# Side chains at the interface of a minibinder and a DUF1643 protein

An exposed methionine lay in the middle of the site on the target, a DUF1643 domain-containing protein. It projected from a helix, with a pair of tyrosines to one side, a glutamine and another methionine to the other, and strands running alongside.

Target sequence: MSAVISPCEKYRYLLRRGGNDPLPFVMLNPSTADANTDDPTIRRCLGFAKREGRNGIVVANLYGFRTAYPAQLKSAAAEGFDVVGENNDYYLAMLSQMYPAVVCAWGAGLDDRMRQVRIEKLKRLMTPHCNLLCFGTTREGHPRHPLYLKGDAPLVEFKP

Starting minibinder, 72 residues: QRLTDEDKIRLAREHVPALRRARRRTGGLPSLDTARRRIAEQLRAEGHPELVPLFDEMFDVFFDDPPRFRPD

Folding the sequences together gives this model.
């Protein structure tokens, strides 16, 4: 099994691709990709994992709700929809117990207040026992989404 | 009965390290299968059988059948 998708199929809490020494990522939210379908973001992450000497990836998210567009995430939340998902924080906590570090790569595509609420939760779940990393930040300090990274972007400490 | 977020986080913090330790000691199965069963029995004995499916799901992703790396 290479993905954890909720029974209602509206949430994806984890995606795993490749071997048993993966580079773990935390992104904004899942696309519609599943265990058997790659998208450009996943291909980009696999390329960075290989560069870092890893043989796969594991992807978790600030929000478990499956959508391709941050605007849909924001509008669903404004309508009172649960965009995090019942088990998302469990899988974030589990990720922090499995790996000594994770790569933050959620980008800047969401409302600042919404993003900050999840960042504070992530910090409580993962630090200080799990180090937060990124491949670089925007001017405003957001960890860049994998599709917008230069291929030579170094892996560095991320302090949210 | 719905699990609280704190119950789910405690489950992750308690059981994932135990599985990782079991895997290191024996290099995998069957000791890993034994650790899986013992954790599930402990959850039931503590009165939390509803946590067993959540634990099994995590195990299936990380310990039982990991996918192979595919080059692009």
């Amino acid at each position: 099994m290479s993905a954890v998708i909720s029974p209602c199929e509206k949430y994806r809490y984890l995606l795993r691709r490749g071997g048993n020494d993966p580079l773990p990522f935390v992104m904004l939210n899942p696309s519609t990709a599943d265990a058997n379908t790659d998208d450009p973001t996943i291909r980009r992450c696999l390329g960075f994992a290989k560069r870092e000497g890893r043989n796969g990836i594991v992807v978790a998210n600030l929000y478990g709700f499956r959508t391709a567009y941050p605007a849909q995430l924001k509008s669903a939340a404004a309508e009172g929809f649960d965009v995090v998902g019942e088990n998302n924080d469990y899988y974030l906590a589990m990720l922090s117990q499995m790996y000594p570090a994770v790569v933050c790569a959620w980008g800047a595509g969401l409302d600042d207040r919404m993003r900050q609420v999840r960042i504070e939760k992530l910090k409580r779940l993962m630090t200080p026992h799990c180090n937060l990393l990124c491949f670089g930040t925007t001017r405003e300090g957001h960890p860049r989404h994998p599709l917008y990274l230069k291929g030579d972007a170094p892996l560095v400490e991320f302090k949210p | 009965q719905r699990l609280t977020d704190e119950d789910k986080i405690r489950l992750a913090r308690e059981h994932v390290p135990a599985l990782r330790r079991a895997r290191r000691r024996t290099g995998g199965l069957p000791s890993l299968d034994t650790a899986r069963r013992r954790i599930a029995e402990q959850l039931r004995a503590e009165g939390h059988p509803e946590l067993v499916p959540l634990f099994d799901e995590m195990f299936d992703v990380f310990f039982d059948d990991p996918p192979r790396f595919r080059p692009d």

All structures and binding effects described here were predicted by computation, and none was measured experimentally.

The binder met the site with its first and third helices. Ala12 and Val16 from the first, and Met58 and Phe62 from the third, surrounded the central methionine, target Met94. Each mutant was built from, and compared with, the best design so far, called the working design.

## The third helix and the rim of the site

With E57R, predicted affinity rose. Binder Glu57 had rested against target Val4 and Tyr91 and hydrogen-bonded to the tyrosine, whereas arginine kept only the Val4 contact. The binder settled into a different position, where the backbone of its Leu54 bonded to Tyr91 instead. The gain may have come from this repositioning more than from the arginine's own contacts. E57R entered the working design.

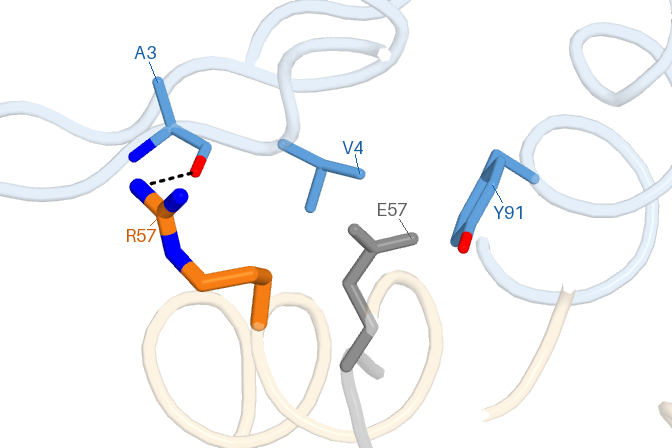
E57R beside target Ala3, Val4 and Tyr91, with the old side chain in gray, the new one in orange and target residues in blue. Throughout, dashed lines are the polar contacts of just the one model drawn; the text goes by what most predictions agree on, which may be fewer bonds.

R20K left predicted affinity about the same. Binder Arg20 had lain against target Met98 and hydrogen-bonded to its backbone. Lysine did both and also reached the backbone of target Gln97. Either long, positive side chain seemed able to serve this end of the target helix, and arginine stayed.

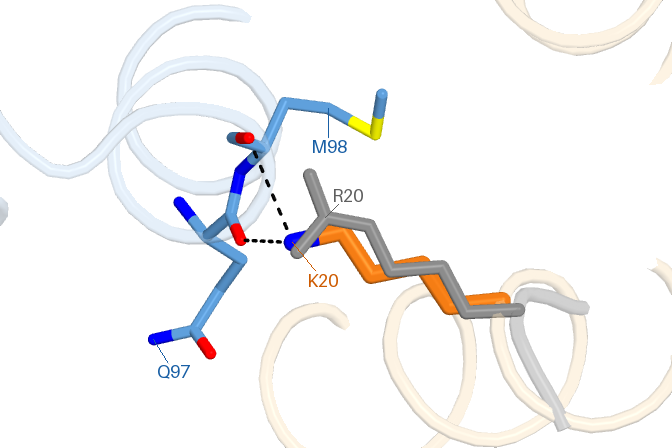
R20K with target Gln97 and Met98.

F55W was predicted to diminish binding. Binder Phe55 had only grazed target Tyr90 and Tyr91, while tryptophan made real contact with Met94. That added contact did not explain the loss, though the larger ring may have been awkward to accommodate.

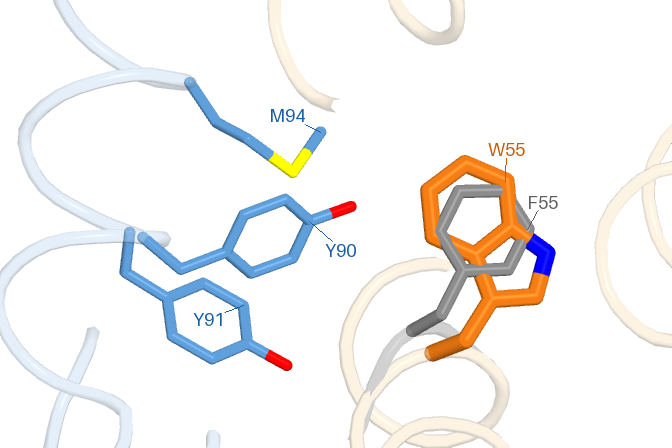
F55W near target Tyr90, Tyr91 and Met94.

The modelled interaction got weaker with V61Y/D64L. Like the valine before it, binder Tyr61 touched target Ser2, Leu14 and Arg16 and kept a backbone hydrogen bond to Arg16. Leu64 lost the aspartate's light contact with that arginine, and the binder moved on the site. Either extra bulk against the strands or the loss of a negative charge near the arginine could have been responsible.

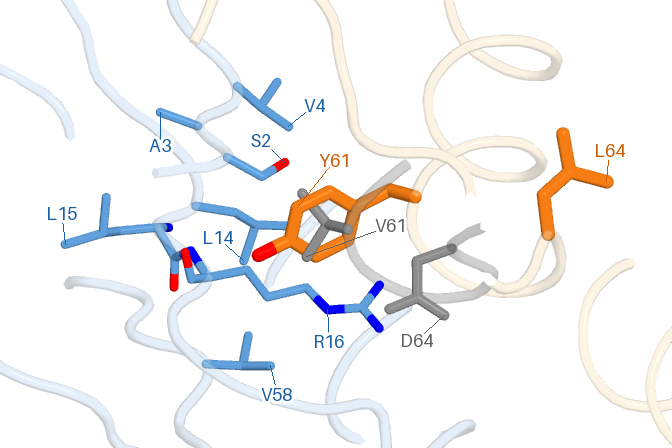
V61Y/D64L with target residues including Ser2, Val4, Leu14 and Arg16.

## The trailing loop and the first helix

P66A made no appreciable difference to predicted affinity and was set aside. Neither proline nor alanine at this binder loop position stayed in contact with the target.

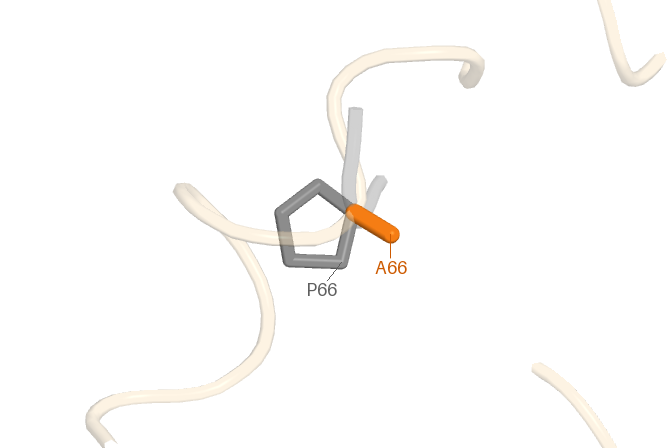
P66A, with no target residue near enough to draw.

P17S/P66A was predicted to boost binding. Binder Ser17 brushed target Gln97, where proline had made no lasting contact, and Ala66 remained free of the target. The binder shifted, so that its Arg20 bonded to the backbone of target Gln97 and its Leu54 met target Tyr90. Since P66A alone had been neutral, the gain probably depended on P17S, alone or in combination. Proline lacks a backbone NH and constrains a helix, so replacing it may have let the first helix fit more comfortably. Both substitutions were carried forward.

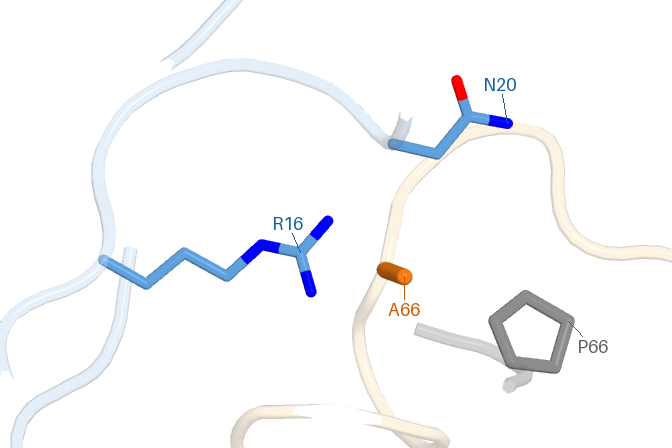
P66A near target Arg16 and Asn20, with the earlier binder superimposed on the new pose.

Predicted affinity fell with E6I/A66V. Binder Glu6 had formed a salt bridge with target Arg124, and isoleucine offered no lasting contact in its place. Position 66 stayed out of the interface. The lost charge pair was the more visible explanation, but the two substitutions were not tested separately.

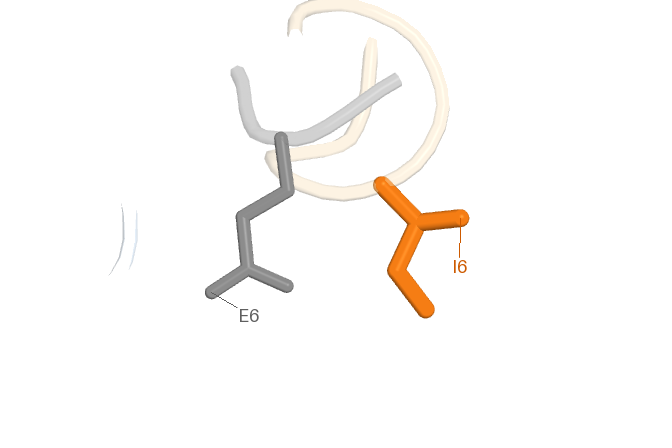
E6I, with the earlier binder overlaid on the new pose and no target residue close enough to show.

R13G decreased predicted affinity. Binder Arg13 had stretched along target Ala93, Gln97 and His129, hydrogen-bonding to Ser96 and Gln97 and to the backbones of Ala93 and Leu125. Glycine retained only a faint contact with Gln97, and the binder changed position. Arginine's reach and its several hydrogen-bond donors appeared well matched to this polar patch.

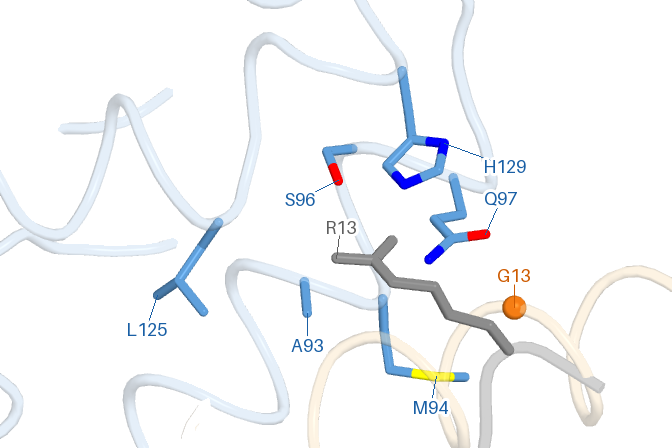
R13G with target residues including Ala93, Ser96, Gln97, Leu125 and His129.

## The hydrophobic patch and the tyrosine edge

For F63V/R68A, the modelled interaction became weaker. Binder Phe63 had leaned on target Met98, but the shorter valine lost that contact and merely skimmed Arg16. Binder Ala68 now touched target Met98 and Tyr99, and binder Phe69 also reached Met98. These loop contacts may have been a poor replacement for a ring held on a helix, although neither substitution was isolated.

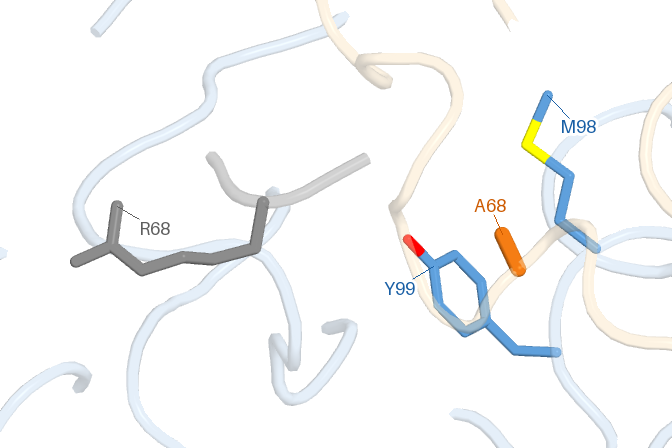
R68A beside target Met98 and Tyr99, with the earlier binder superimposed on the new pose.

R13K/F62S caused a large fall in predicted affinity. Binder Phe62 had nestled among target Leu14, Met94, Leu95, Met98 and Tyr99, and the small, polar serine engaged none of them. Lys13 still touched target Gln97 but made none of the arginine's hydrogen bonds, and the binder shifted. Losing a hydrophobic anchor and a polar network together plausibly explained the size of the fall, with the share of each unknown.

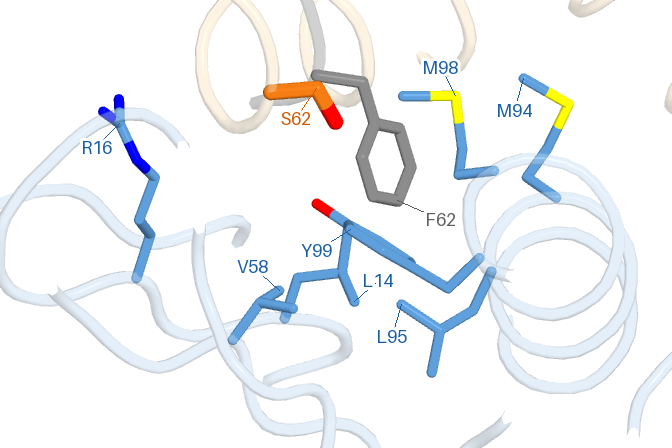
F62S among target residues including Leu14, Met94, Leu95, Met98 and Tyr99.

L54Y was predicted to diminish binding sharply. Binder Leu54 had fitted against target Asn87, Tyr90 and Tyr91. Tyrosine kept the Tyr91 contacts but left Asn87 and Tyr90, lying instead against target Val4, Ser6, Pro7 and Tyr13. Reaching this new surface apparently did not make up for giving up the leucine's seat.

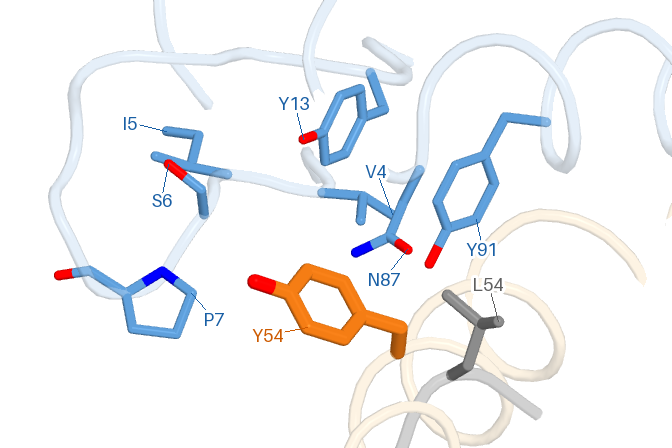
L54Y with target residues including Val4, Pro7, Tyr13, Asn87 and Tyr91.

With L54F, the modelled interaction got much weaker. Phenylalanine took up the same target contacts as tyrosine had, so the hydroxyl group was unlikely to have been the problem. Together, the two mutants suggested that a rigid aromatic ring could not occupy the space that suited branched leucine.

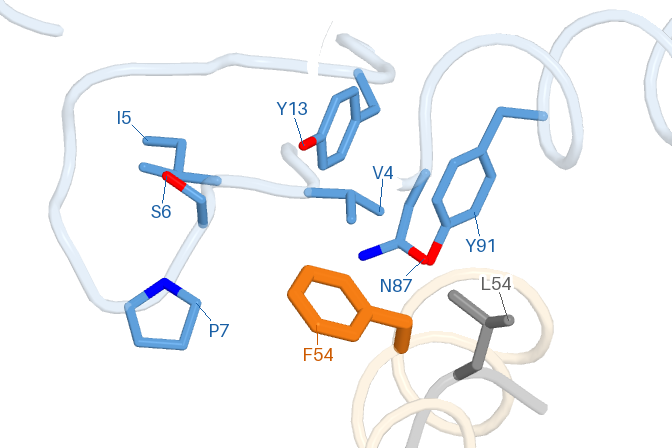
L54F with target residues including Val4, Ser6, Pro7, Asn87 and Tyr91.

## The face of the target helix

V16F increased predicted affinity and joined the working design. Binder Val16 had touched target Gln97, whereas phenylalanine lay against Met98, and binder Arg13 gained a hydrogen bond to target His129. Aromatic rings often pair well with methionine, which may have outweighed the contacts lost elsewhere, including those of binder Leu54 with target Asn87.

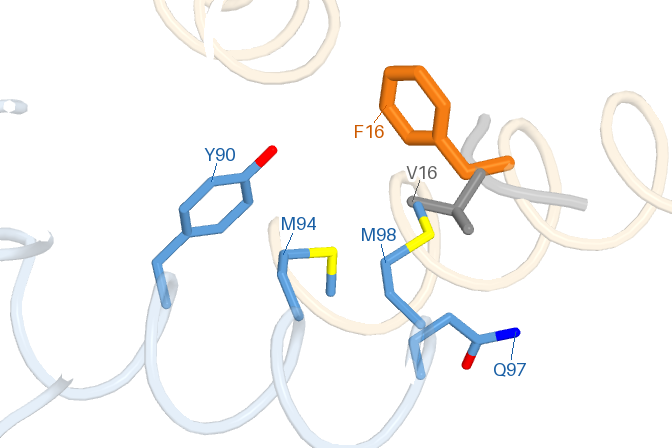
V16F facing target Tyr90, Met94, Gln97 and Met98.

Predicted affinity rose with A12G/F16V. Binder Ala12 had pressed against target Tyr90 and Met94, which glycine only brushed. The restored Val16 touched both Gln97 and Met98 of the target, binder Ser17 formed a hydrogen bond with Gln97, and binder Leu54 recovered its Asn87 contact and its backbone bond to Tyr91.

Because valine was back, this mutant differed from the design before V16F only by A12G, so glycine accounted for the gain over that earlier design. Removing a methyl group may have let the helices sit more snugly together. The working design now carried Gly12 and Val16.

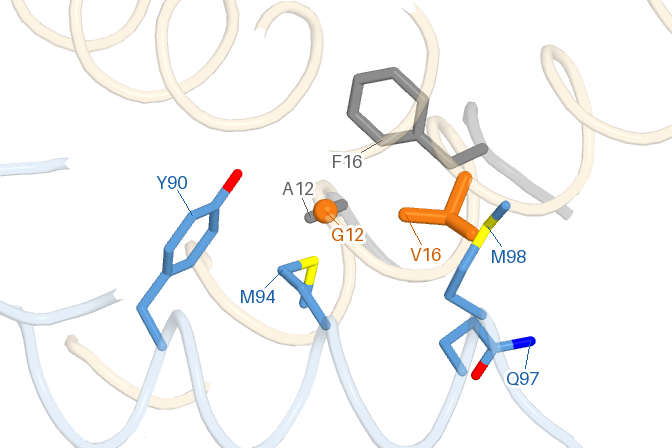
A12G/F16V opposite target Tyr90, Met94, Gln97 and Met98.

## The loops and the center of the interface

D65Q left the modelled interaction about as strong as before. Binder Asp65 had formed a salt bridge with target Arg16, while glutamine rested against target Asn20. The bridge seemed dispensable, as charge pairs open to water often are. Aspartate was retained.

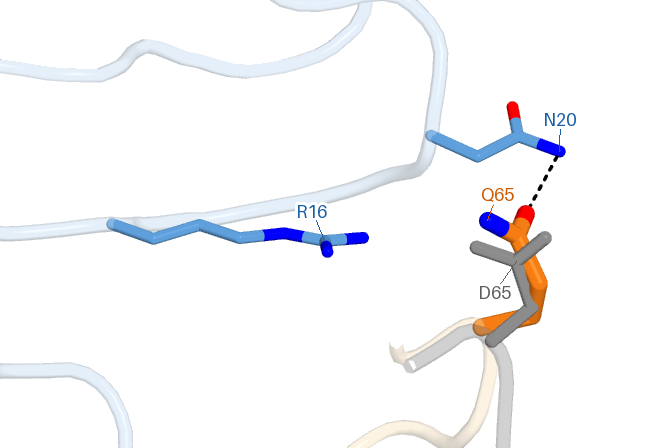
D65Q with target Arg16 and Asn20.

On substituting F62L, predicted affinity decreased. Leucine preserved the binder's contacts with target Leu14, Met94 and Met98 but did not reach Leu95 or Tyr99. Hydrophobic character alone appeared insufficient here, since the broader phenyl ring covered more of the pocket.

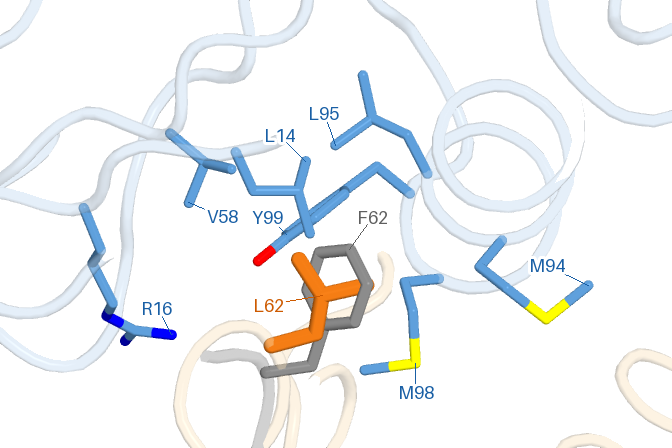
F62L among target residues including Leu14, Met94, Leu95, Met98 and Tyr99.

Predicted affinity held roughly steady with G28T/R68P. Both positions lay in binder loops, and neither had a persistent target contact before or after. The pair was not adopted.

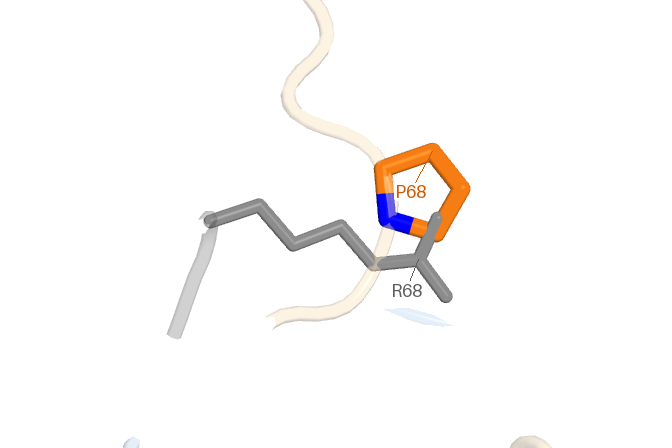
R68P, with the earlier binder overlaid on the new pose and no target residue within drawing distance.

R13H/V16W made the modelled interaction weaker. Binder His13 still hydrogen-bonded to target Gln97 but lost the arginine's links to Ala93, Ser96, Leu125 and His129. Trp16 touched target Met98 and bonded to Tyr90, while binder Ser17 lost its bond to Gln97. The result agreed with the other replacements of Arg13, though tryptophan might also have contributed. A ring at position 16 was not unfavorable in itself, as V16F had shown alongside Ala12.

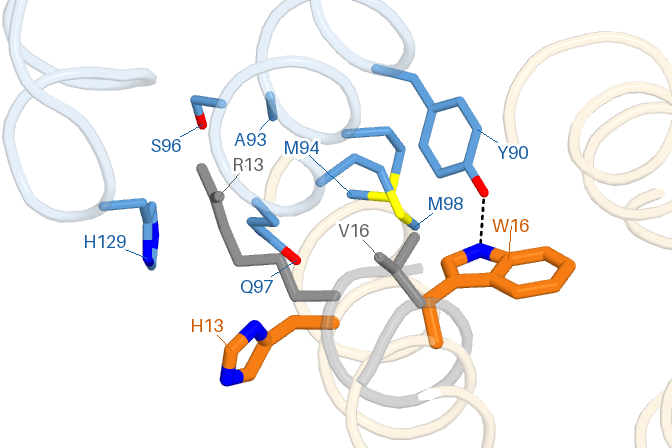
R13H/V16W with target residues including Tyr90, Ser96, Gln97, Met98 and His129.

With G12E/D65Q, predicted affinity fell steeply. The mutant could not be placed reliably on the target, so its contacts could not be read. D65Q alone had been neutral, which pointed to G12E. Binder Gly12 had faced target Tyr90 and Met94 at close range, and glutamate would probably have forced both bulk and an unpaired charge into that largely nonpolar space.

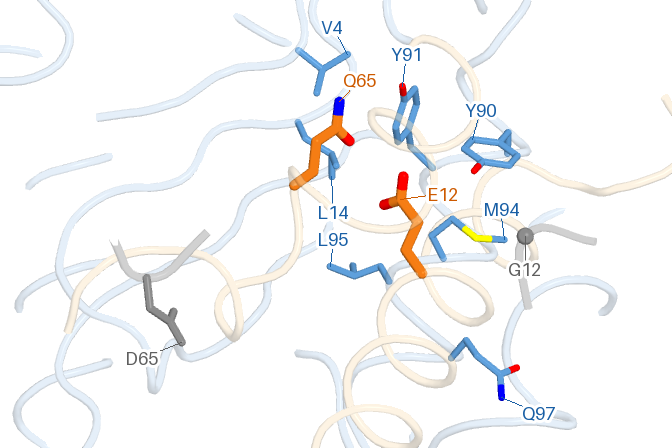
G12E/D65Q superimposed on the working design's pose, with target residues including Tyr90, Tyr91, Met94 and Gln97.

## The whole interface

The best design overall was the one obtained with A12G/F16V, which differed from the start by A12G/P17S/E57R/P66A. Its predicted binding was far stronger than that of the starting design, and its interface was modelled with confidence.

Final sequence: QRLTDEDKIRLGREHVSALRRARRRTGGLPSLDTARRRIAEQLRAEGHPELVPLFDRMFDVFFDDAPRFRPD

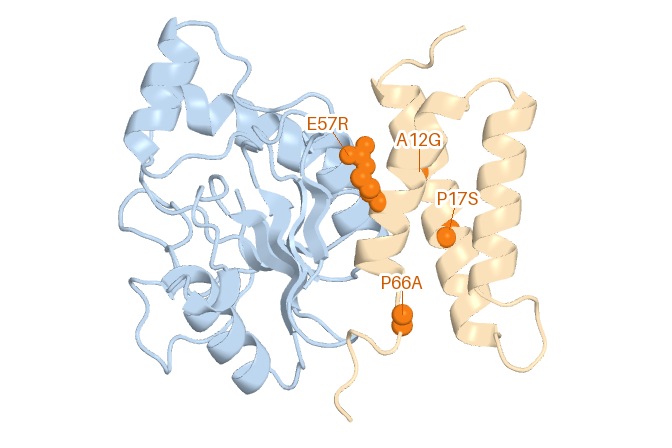
The final complex, with the target in pale blue, the binder in pale orange and the side chains that differ from the start as orange spheres.

On the binder's third helix, the predictions favored hydrophobic side chains of particular shapes: phenylalanine at 62 for the pocket between target Leu14, Met94 and Tyr99, and leucine at 54 against target Asn87, Tyr90 and Tyr91. Binder Met58, Val61 and Phe63 completed that surface, and arginine was preferred to glutamate at 57.

On the first helix, they favored arginine at 13 for the polar patch around target Ser96 and Gln97, and glycine at 12 opposite target Tyr90 and Met94. Serine was preferred to proline at 17, and either arginine or lysine served at 20. Position 16 suited a hydrophobic residue, with phenylalanine ahead beside Ala12 and valine present in the best combination, beside Gly12.

The predictions argued against aromatic rings at binder position 54, tryptophan at 55, smaller side chains at 62, replacement of Arg13 and, most probably, a large charged residue at 12. Substitutions confined to the loops changed little. Across the site, predicted binding seemed to depend more on how well a side chain fitted its own patch than on how much of the target it touched.